Mutational analysis of a minibinder against an Imm50 family immunity protein

The starting design was a 91-residue minibinder that sat with its fifth strand paired along a strand of the target, an Imm50 family immunity protein from Actinokineospora. All structures, and every gain, loss or lack of change, were estimated by computation rather than measured.

Target sequence: MTADLTEAISGLDLINLHWDDRGAELSVSFEGPLKRPFSPDEPDHDHVRLRLSFTGVSEFRVRGWSHIPIDSATVTQTADGVEATFTGPATSAEVTARSVELLAVSTFRLAAP

Starting design: GKVKVEPEDIEVNEEYIKFPIKIQGEEFFVKILRESSAYEIYKDGIEIPILNKEYVYKDGKLLVIIEIEYDGRKISVFILHEDGNIYVIIR

In silico complex, binder last:
Amino acid sequence: MTADLTEAISGLDLINLHWDDRGAELSVSFEGPLKRPFSPDEPDHDHVRLRLSFTGVSEFRVRGWSHIPIDSATVTQTADGVEATFTGPATSAEVTARSVELLAVSTFRLAAP
Amino acid sequence: GKVKVEPEDIEVNEEYIKFPIKIQGEEFFVKILRESSAYEIYKDGIEIPILNKEYVYKDGKLLVIIEIEYDGRKISVFILHEDGNIYVIIR
Repeated sequence: MTADLTEAISGLDLINLHWDDRGAELSVSFEGPLKRPFSPDEPDHDHVRLRLSFTGVSEFRVRGWSHIPIDSATVTQTADGVEATFTGPATSAEVTARSVELLAVSTFRLAAP
Repeated sequence: GKVKVEPEDIEVNEEYIKFPIKIQGEEFFVKILRESSAYEIYKDGIEIPILNKEYVYKDGKLLVIIEIEYDGRKISVFILHEDGNIYVIIR
């Protein structure tokens, strides 16, 4: 499961982060050109968007984001919880949490001007 | 030093949380966009470009470190969220 998440987010841009301290929940959104393992929702969709939700977050550090490609991603699940690292040219994020879930996957057509 | 933002100075609605800070004796505003958790800094209604931003969460406390340039100098704004309070340190 977590190896699939690593593959799923590789090559996408980190576009949004939302922190909810009441539930210790960190949501991270990724977006980019449609790629494996995703299939388009409609034939003309050429982009994918996904959101990961980390719950029971005990620590995180995020430096720089907003439409920056992720060069490397690692999501490791152990008996003690989840550790995730996302890195790119100008972005780094580290998250320690109890669990992680892929909340949503959708596809869309990037609008041209 | 560390300065507590007084609750009466904090504007809260469904879109943002906004409060004043002082940098070099001048008033700026921090705006936190609630849906994106984005932090923005304004002077006289004009957004100040952020050079660097870092979020650090540990032990139930969130520290946001924002670097801007103002009056030819790099300034670091530390915003600490602790126990429902907001504290600010300017360096």

Binder K53, Y55 and Y57 made backbone hydrogen bonds with target G64, V62 and F60, respectively. Binder E54 and K58 added salt bridges along this seam, while R34 and S37 bonded to target H18 and W19. Each candidate was made from, and compared with, the template, meaning the best design so far. All mutations were in the binder.

1. The first candidate carried E54→L and V77→I. E54, in strand 5, had formed salt bridges with target R61 and R63; V77, in strand 7, had no lasting target contact. The candidate was a poorer predicted binder and was dropped. L54 still lay against the arginines but could not pair with their charges, a loss for which this candidate may have had no compensation.

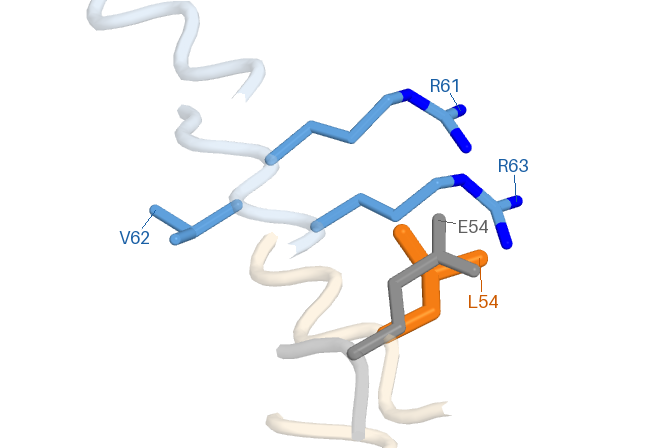
E54→L beside target R61, V62 and R63, with the old side chain gray, the new one orange and target residues blue. The close-ups each come from a single predicted structure, whose polar contacts are dashed; only those that persist from model to model count as bonds in the text.

2. S37→E was combined with Y57→R. S37, in strand 4, had hydrogen-bonded to the backbone of target W19, and Y57 had nestled against target W19 and V57 through F60. The modelled interface deteriorated sharply, leaving no reliable placement for the binder. A charged side chain probably suited the partly hydrophobic site of Y57 badly, although S37→E may have contributed.

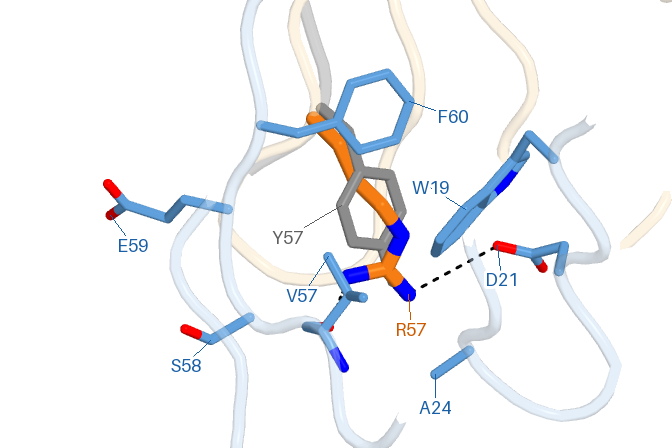
Y57→R among target residues including W19, V57 and F60.

3. The mutations were E35→S, K53→E and E54→L. Loop residue E35 had grazed target N16 and H18, K53 had paired with the backbone of target G64, and E54 had engaged the target arginines. Together they were expected to hurt, and the template was retained. The binder docked differently: E53 bonded to the backbone of target I15 and L17 and touched N16, while L54 met target L17 and W65. This arrangement was apparently less favorable than the original strand pairing.

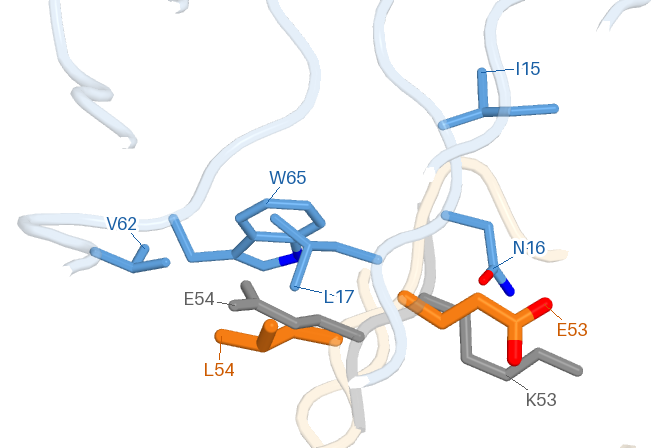
K53→E and E54→L near target I15, N16, L17 and W65, with the old binder laid onto the new pose.

4. R34→M accompanied Y57→E. Loop residue R34 had made a backbone hydrogen bond to target H18, and Y57 had rested against target W19 and F60. The result was a far poorer predicted binder that could not be placed with confidence. Exchanging the aromatic ring for a charge was again a plausible cause, though R34→M was not tested separately.

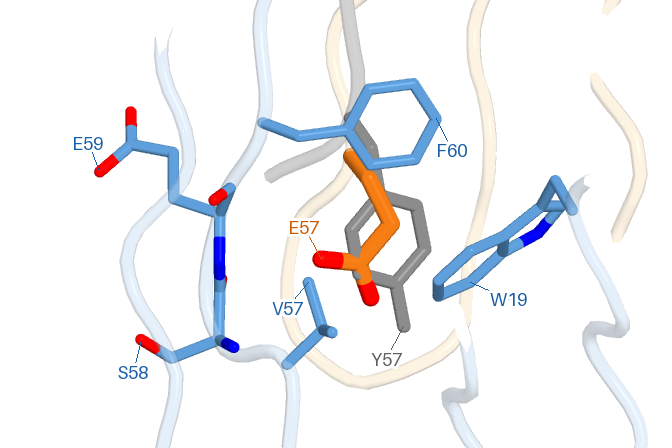
Y57→E with target W19 and V57 through F60.

5. Two loop mutations, E35→S and D44→K, were made together. E35 had only brushed target N16 and H18, and D44 had no persistent target contact. Predicted binding was essentially unchanged, so the template stayed. S35 lightly touched target H18 and K44 found no partner, suggesting that neither original acid contributed much.

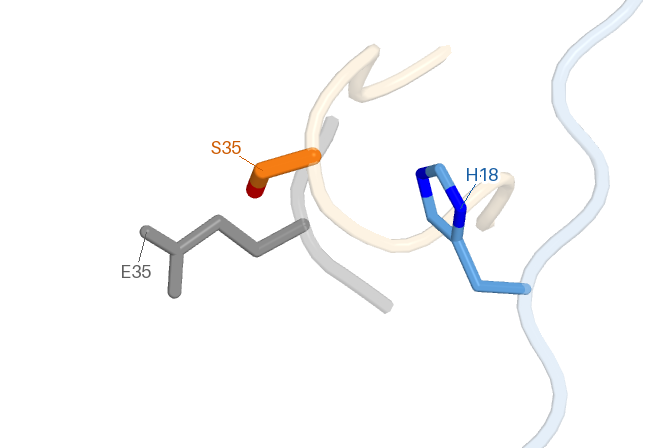
E35→S next to target H18.

6. This candidate joined S37→E, V56→D and Y57→E. S37 had bonded to target W19, V56 had leaned on target R61, and Y57 had occupied the patch around target W19 and F60. The set was expected to hurt greatly. No dependable complex emerged, perhaps because acids had replaced nonpolar packing and added negative charge near target E59.

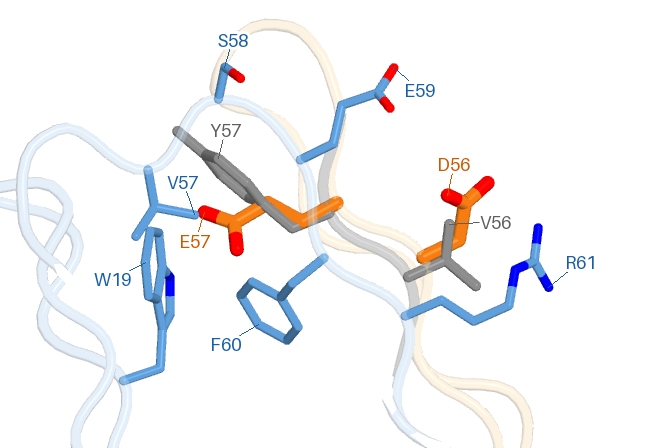
Y57→E and V56→D laid onto the earlier design's pose, near target W19, E59, F60 and R61.

7. E54→D and L62→V each shortened a side chain. E54 had reached target R61 and R63, and L62, in strand 6, had contacted target F60. The candidate was a much poorer predicted binder, with no trustworthy docking. Aspartate favors strands less than glutamate does, and valine may have fallen short of target F60; either could have been responsible.

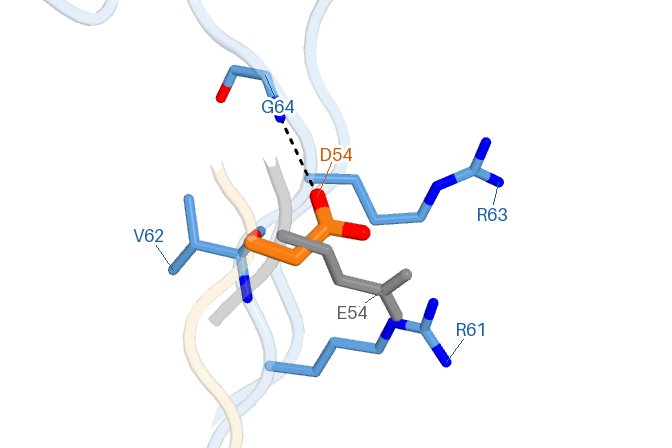
E54→D alongside target R61 through G64.

8. N52→K and K58→D altered opposite ends of the pairing strand. N52 had skimmed target R63, while K58 had formed a salt bridge with target E59. A large deterioration of the modelled interface followed, and the binder's position became uncertain. Repulsion was a likely reason, since each new residue carried the same charge as its target neighbor.

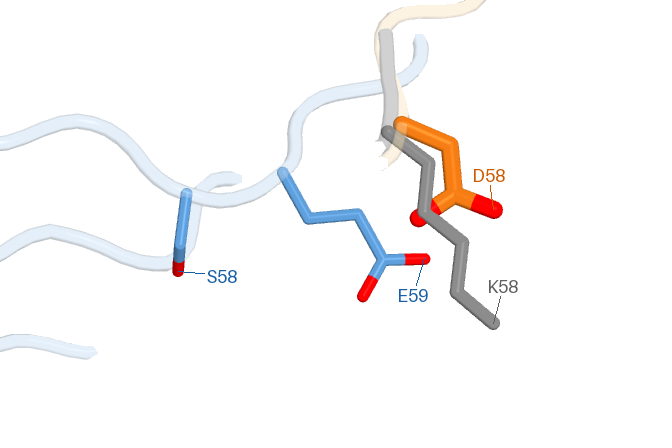
K58→D opposite target S58 and E59.

9. V56→D and Y57→E were next made with S37 left intact. V56 had touched target R61, and Y57 the surface around target W19 and F60. This pair was expected to hurt severely and gave no credible bound arrangement. S37→E was therefore not needed for the loss seen in candidate 6, and the recurring removal of the Y57 ring was the leading suspect.

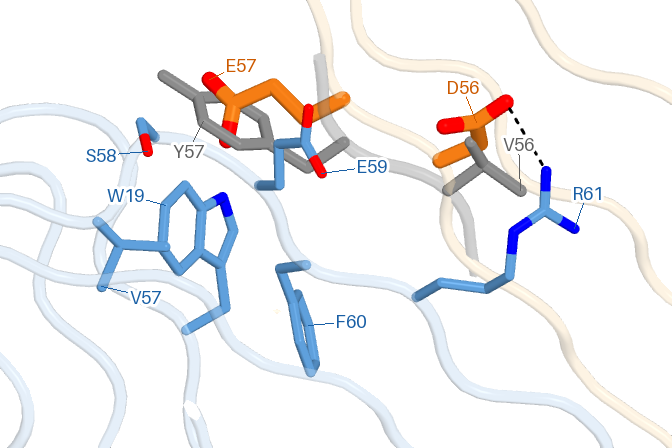
Y57→E and V56→D with target W19 and V57 through R61.

10. K53→E was paired with L62→V. K53 had bonded through its backbone to target G64, and L62 had rested on target F60. The modelled interface deteriorated greatly, and no contacts could be assigned reliably. Because candidate 7 shared L62→V and fared similarly, reduced packing against target F60 was a reasonable but unproven explanation.

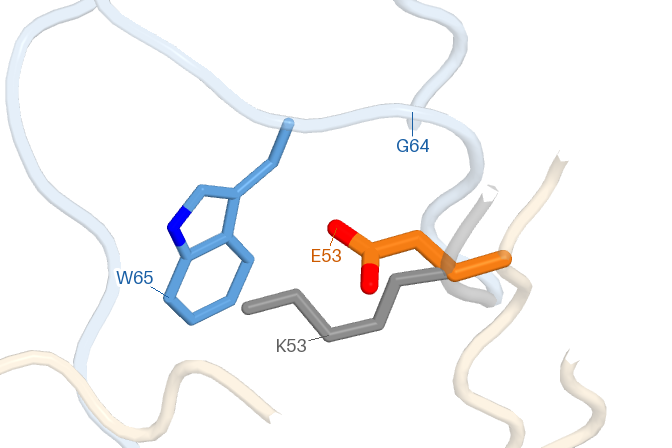
K53→E near target G64 and W65.

11. K53→E and E54→L were combined with H81→K. K53 had paired with target G64, E54 had bridged target R61 and R63, and H81, in strand 7, had lacked a stable target contact. The candidate was a better predicted binder and became the template. K81 formed a salt bridge with target D21, E53 kept its backbone bond and also packed against target G64, and L54 lay on target R63. Elsewhere, binder S36 gained a backbone hydrogen bond to target W65, S37 packed against that tryptophan, and binder D59 paired with the backbone of target S58. Candidate 3 had shared the mutations at 53 and 54 but docked differently, so the new salt bridge may have helped hold the original orientation.

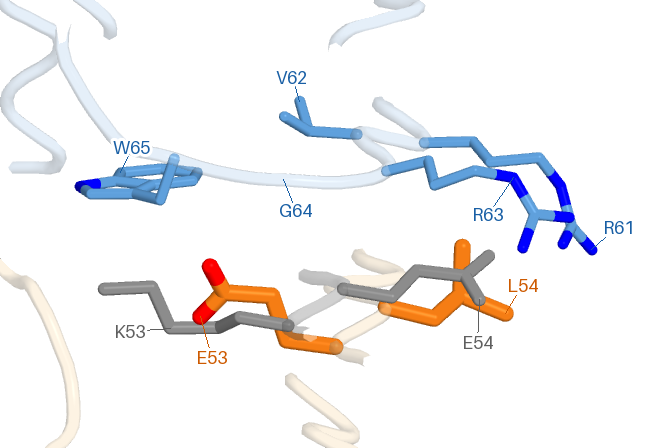
K53→E and E54→L along target R61 through W65.

12. The new template received E53→V and Y57→F. E53 had contacted target G64, and Y57 had lain against target W19 and V57 through F60. These mutations were expected to hurt and were not kept. Both new residues preserved the old contacts, and binder Y55 gained packing on target V62, but the backbone bond between binder D59 and target S58 disappeared. The tyrosine hydroxyl or the glutamate charge may have mattered; the contacts did not show which.

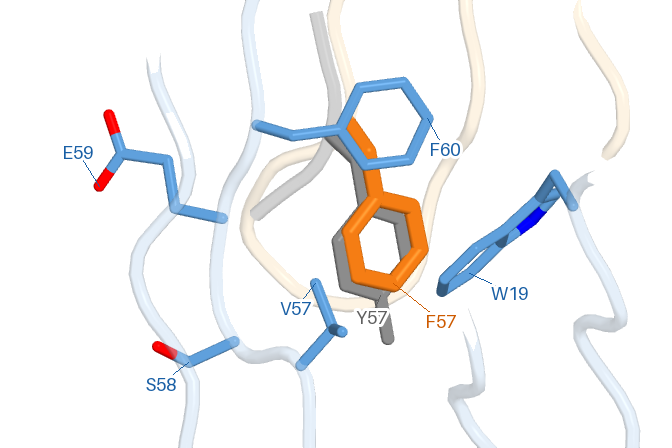
Y57→F against target W19 and V57 through F60.

13. R34→Q was tested with L54→Y. R34 had supplied a backbone hydrogen bond to target H18, and L54 had lain against target R63. The outcome was a far poorer predicted binder without a well-defined docking. Tyrosine may have been too bulky beside the target arginines, or replacing R34 may have disturbed its loop.

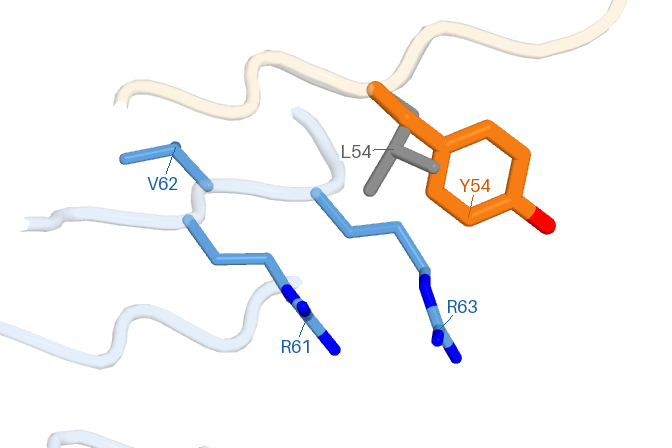
L54→Y beside target R61, V62 and R63.

14. E67→D, in strand 6, was made together with the loop mutation G84→D. Neither original residue had touched the target consistently. The pair was expected to help, and this candidate became the template. Neither aspartate made a lasting target contact, so the contacts did not explain the gain. An indirect effect on the binder's conformation or charge was possible.

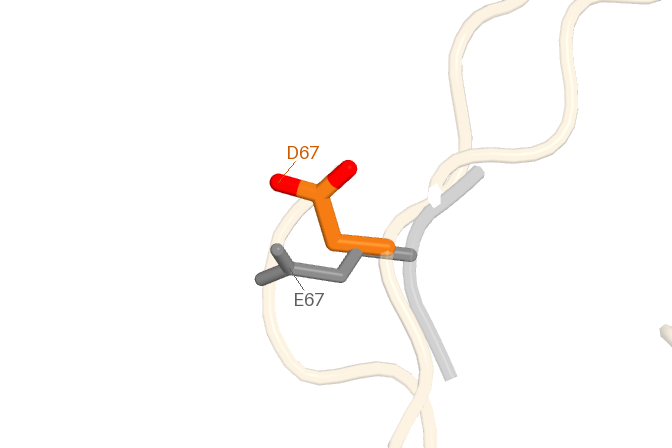
E67→D, with no target residue close enough to be drawn.

15. E53→F and Y55→A added one aromatic ring to strand 5 and removed another. E53 had contacted target G64, while Y55 had paired with target V62 and packed against W65. The modelled interface deteriorated, and the template stood. The backbone bonds survived and both new residues touched target W19, but binder Y57 lost its contact with that tryptophan, and binder S37 parted from target W65. The rearranged packing seemed a poor substitute for the original.

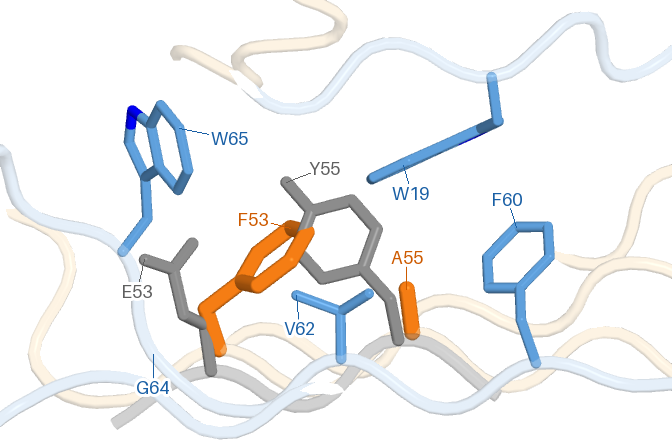
E53→F and Y55→A among target W19, F60, V62, G64 and W65.

16. E53→K and L54→E restored the starting residues at these positions. In the template, E53 had bonded to and packed against target G64, and L54 had touched target R61 and R63. The reversion made a much poorer predicted binder. E54 regained a salt bridge with target R61, but K53 kept only its backbone bond, binder R34 lost its bond to target H18, and binder S36 and S37 lost their contacts with target W65. In this background, E53 and L54 as a pair appeared to support those other contacts, outweighing the salt bridge.

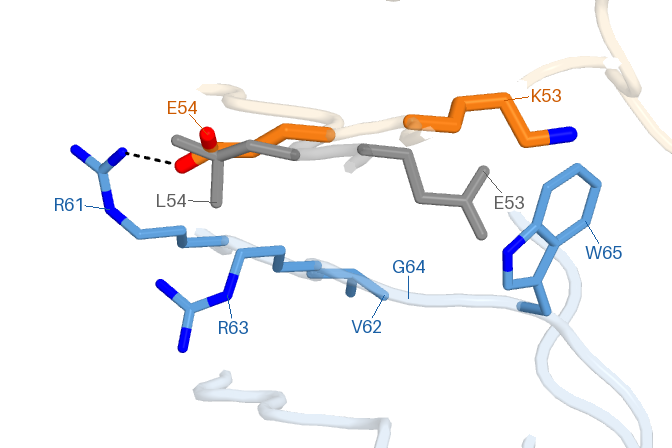
E53→K and L54→E along target R61 through W65.

17. A38→E was introduced with D59→N. A38, in strand 4, had just reached target W65, and loop residue D59 had paired with the backbone of target S58. The two mutations were expected to hurt substantially and were discarded. E38 packed against target W65 and hydrogen-bonded to S66, whereas N59 only grazed target S58. The added contacts evidently could not offset some cost, perhaps the shortened strand pairing or a charge placed against tryptophan.

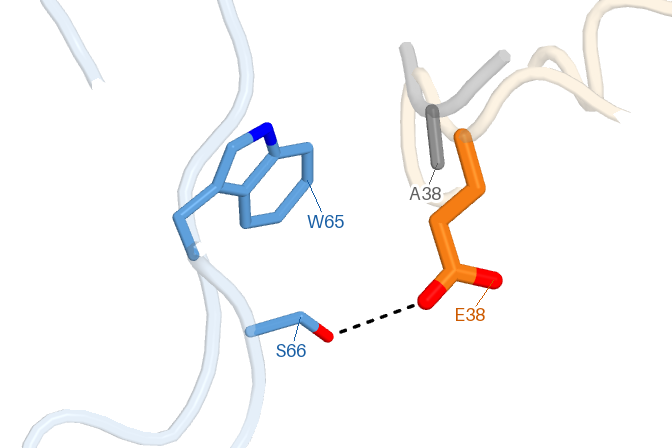
A38→E next to target W65 and S66.

The best design overall was candidate 14, which carried K53→E, E54→L, E67→D, H81→K and G84→D. It was a far better predicted binder than the starting design, and its interface was modelled with confidence.

Final design: GKVKVEPEDIEVNEEYIKFPIKIQGEEFFVKILRESSAYEIYKDGIEIPILNELYVYKDGKLLVIIDIEYDGRKISVFILKEDDNIYVIIR

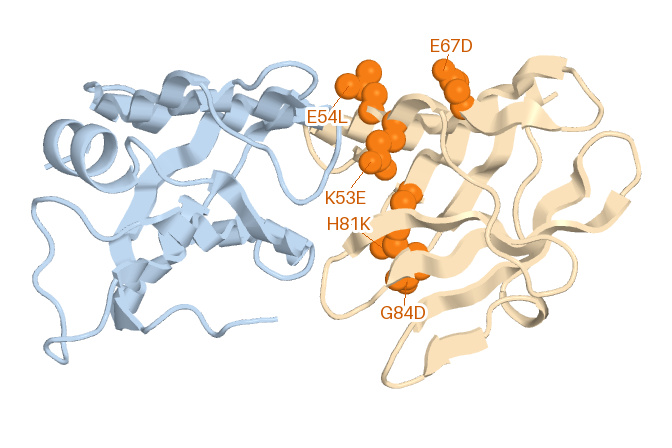
The final complex, with the target pale blue, the binder pale orange and side chains that differ from the start shown as orange spheres.

The predictions favored a binder whose backbone at positions 53, 55, 57 and 59 paired with target G64, V62, F60 and S58. Since mutations always came in groups, individual side-chain preferences remained inferences. The favored binder had tyrosine at 57 against target W19 and F60, tyrosine at 55 against W65, and leucine at 62 on F60. Lysines at 58 and 81 complemented target E59 and D21. Glutamate at 53 with leucine at 54 was preferred when K81 was present. Binder R34, S36 and S37 held a second patch at target H18, W19 and W65, with a small alanine alongside at 38.

The predictions disfavored combinations that put a charge at 57, shortened 55 or 62, placed acids at 37, 38, 56 or 58, put aspartate or tyrosine at 54, or replaced R34 or D59. An added salt bridge or hydrogen bond was not expected to help when it came with the loss of backbone bonds elsewhere.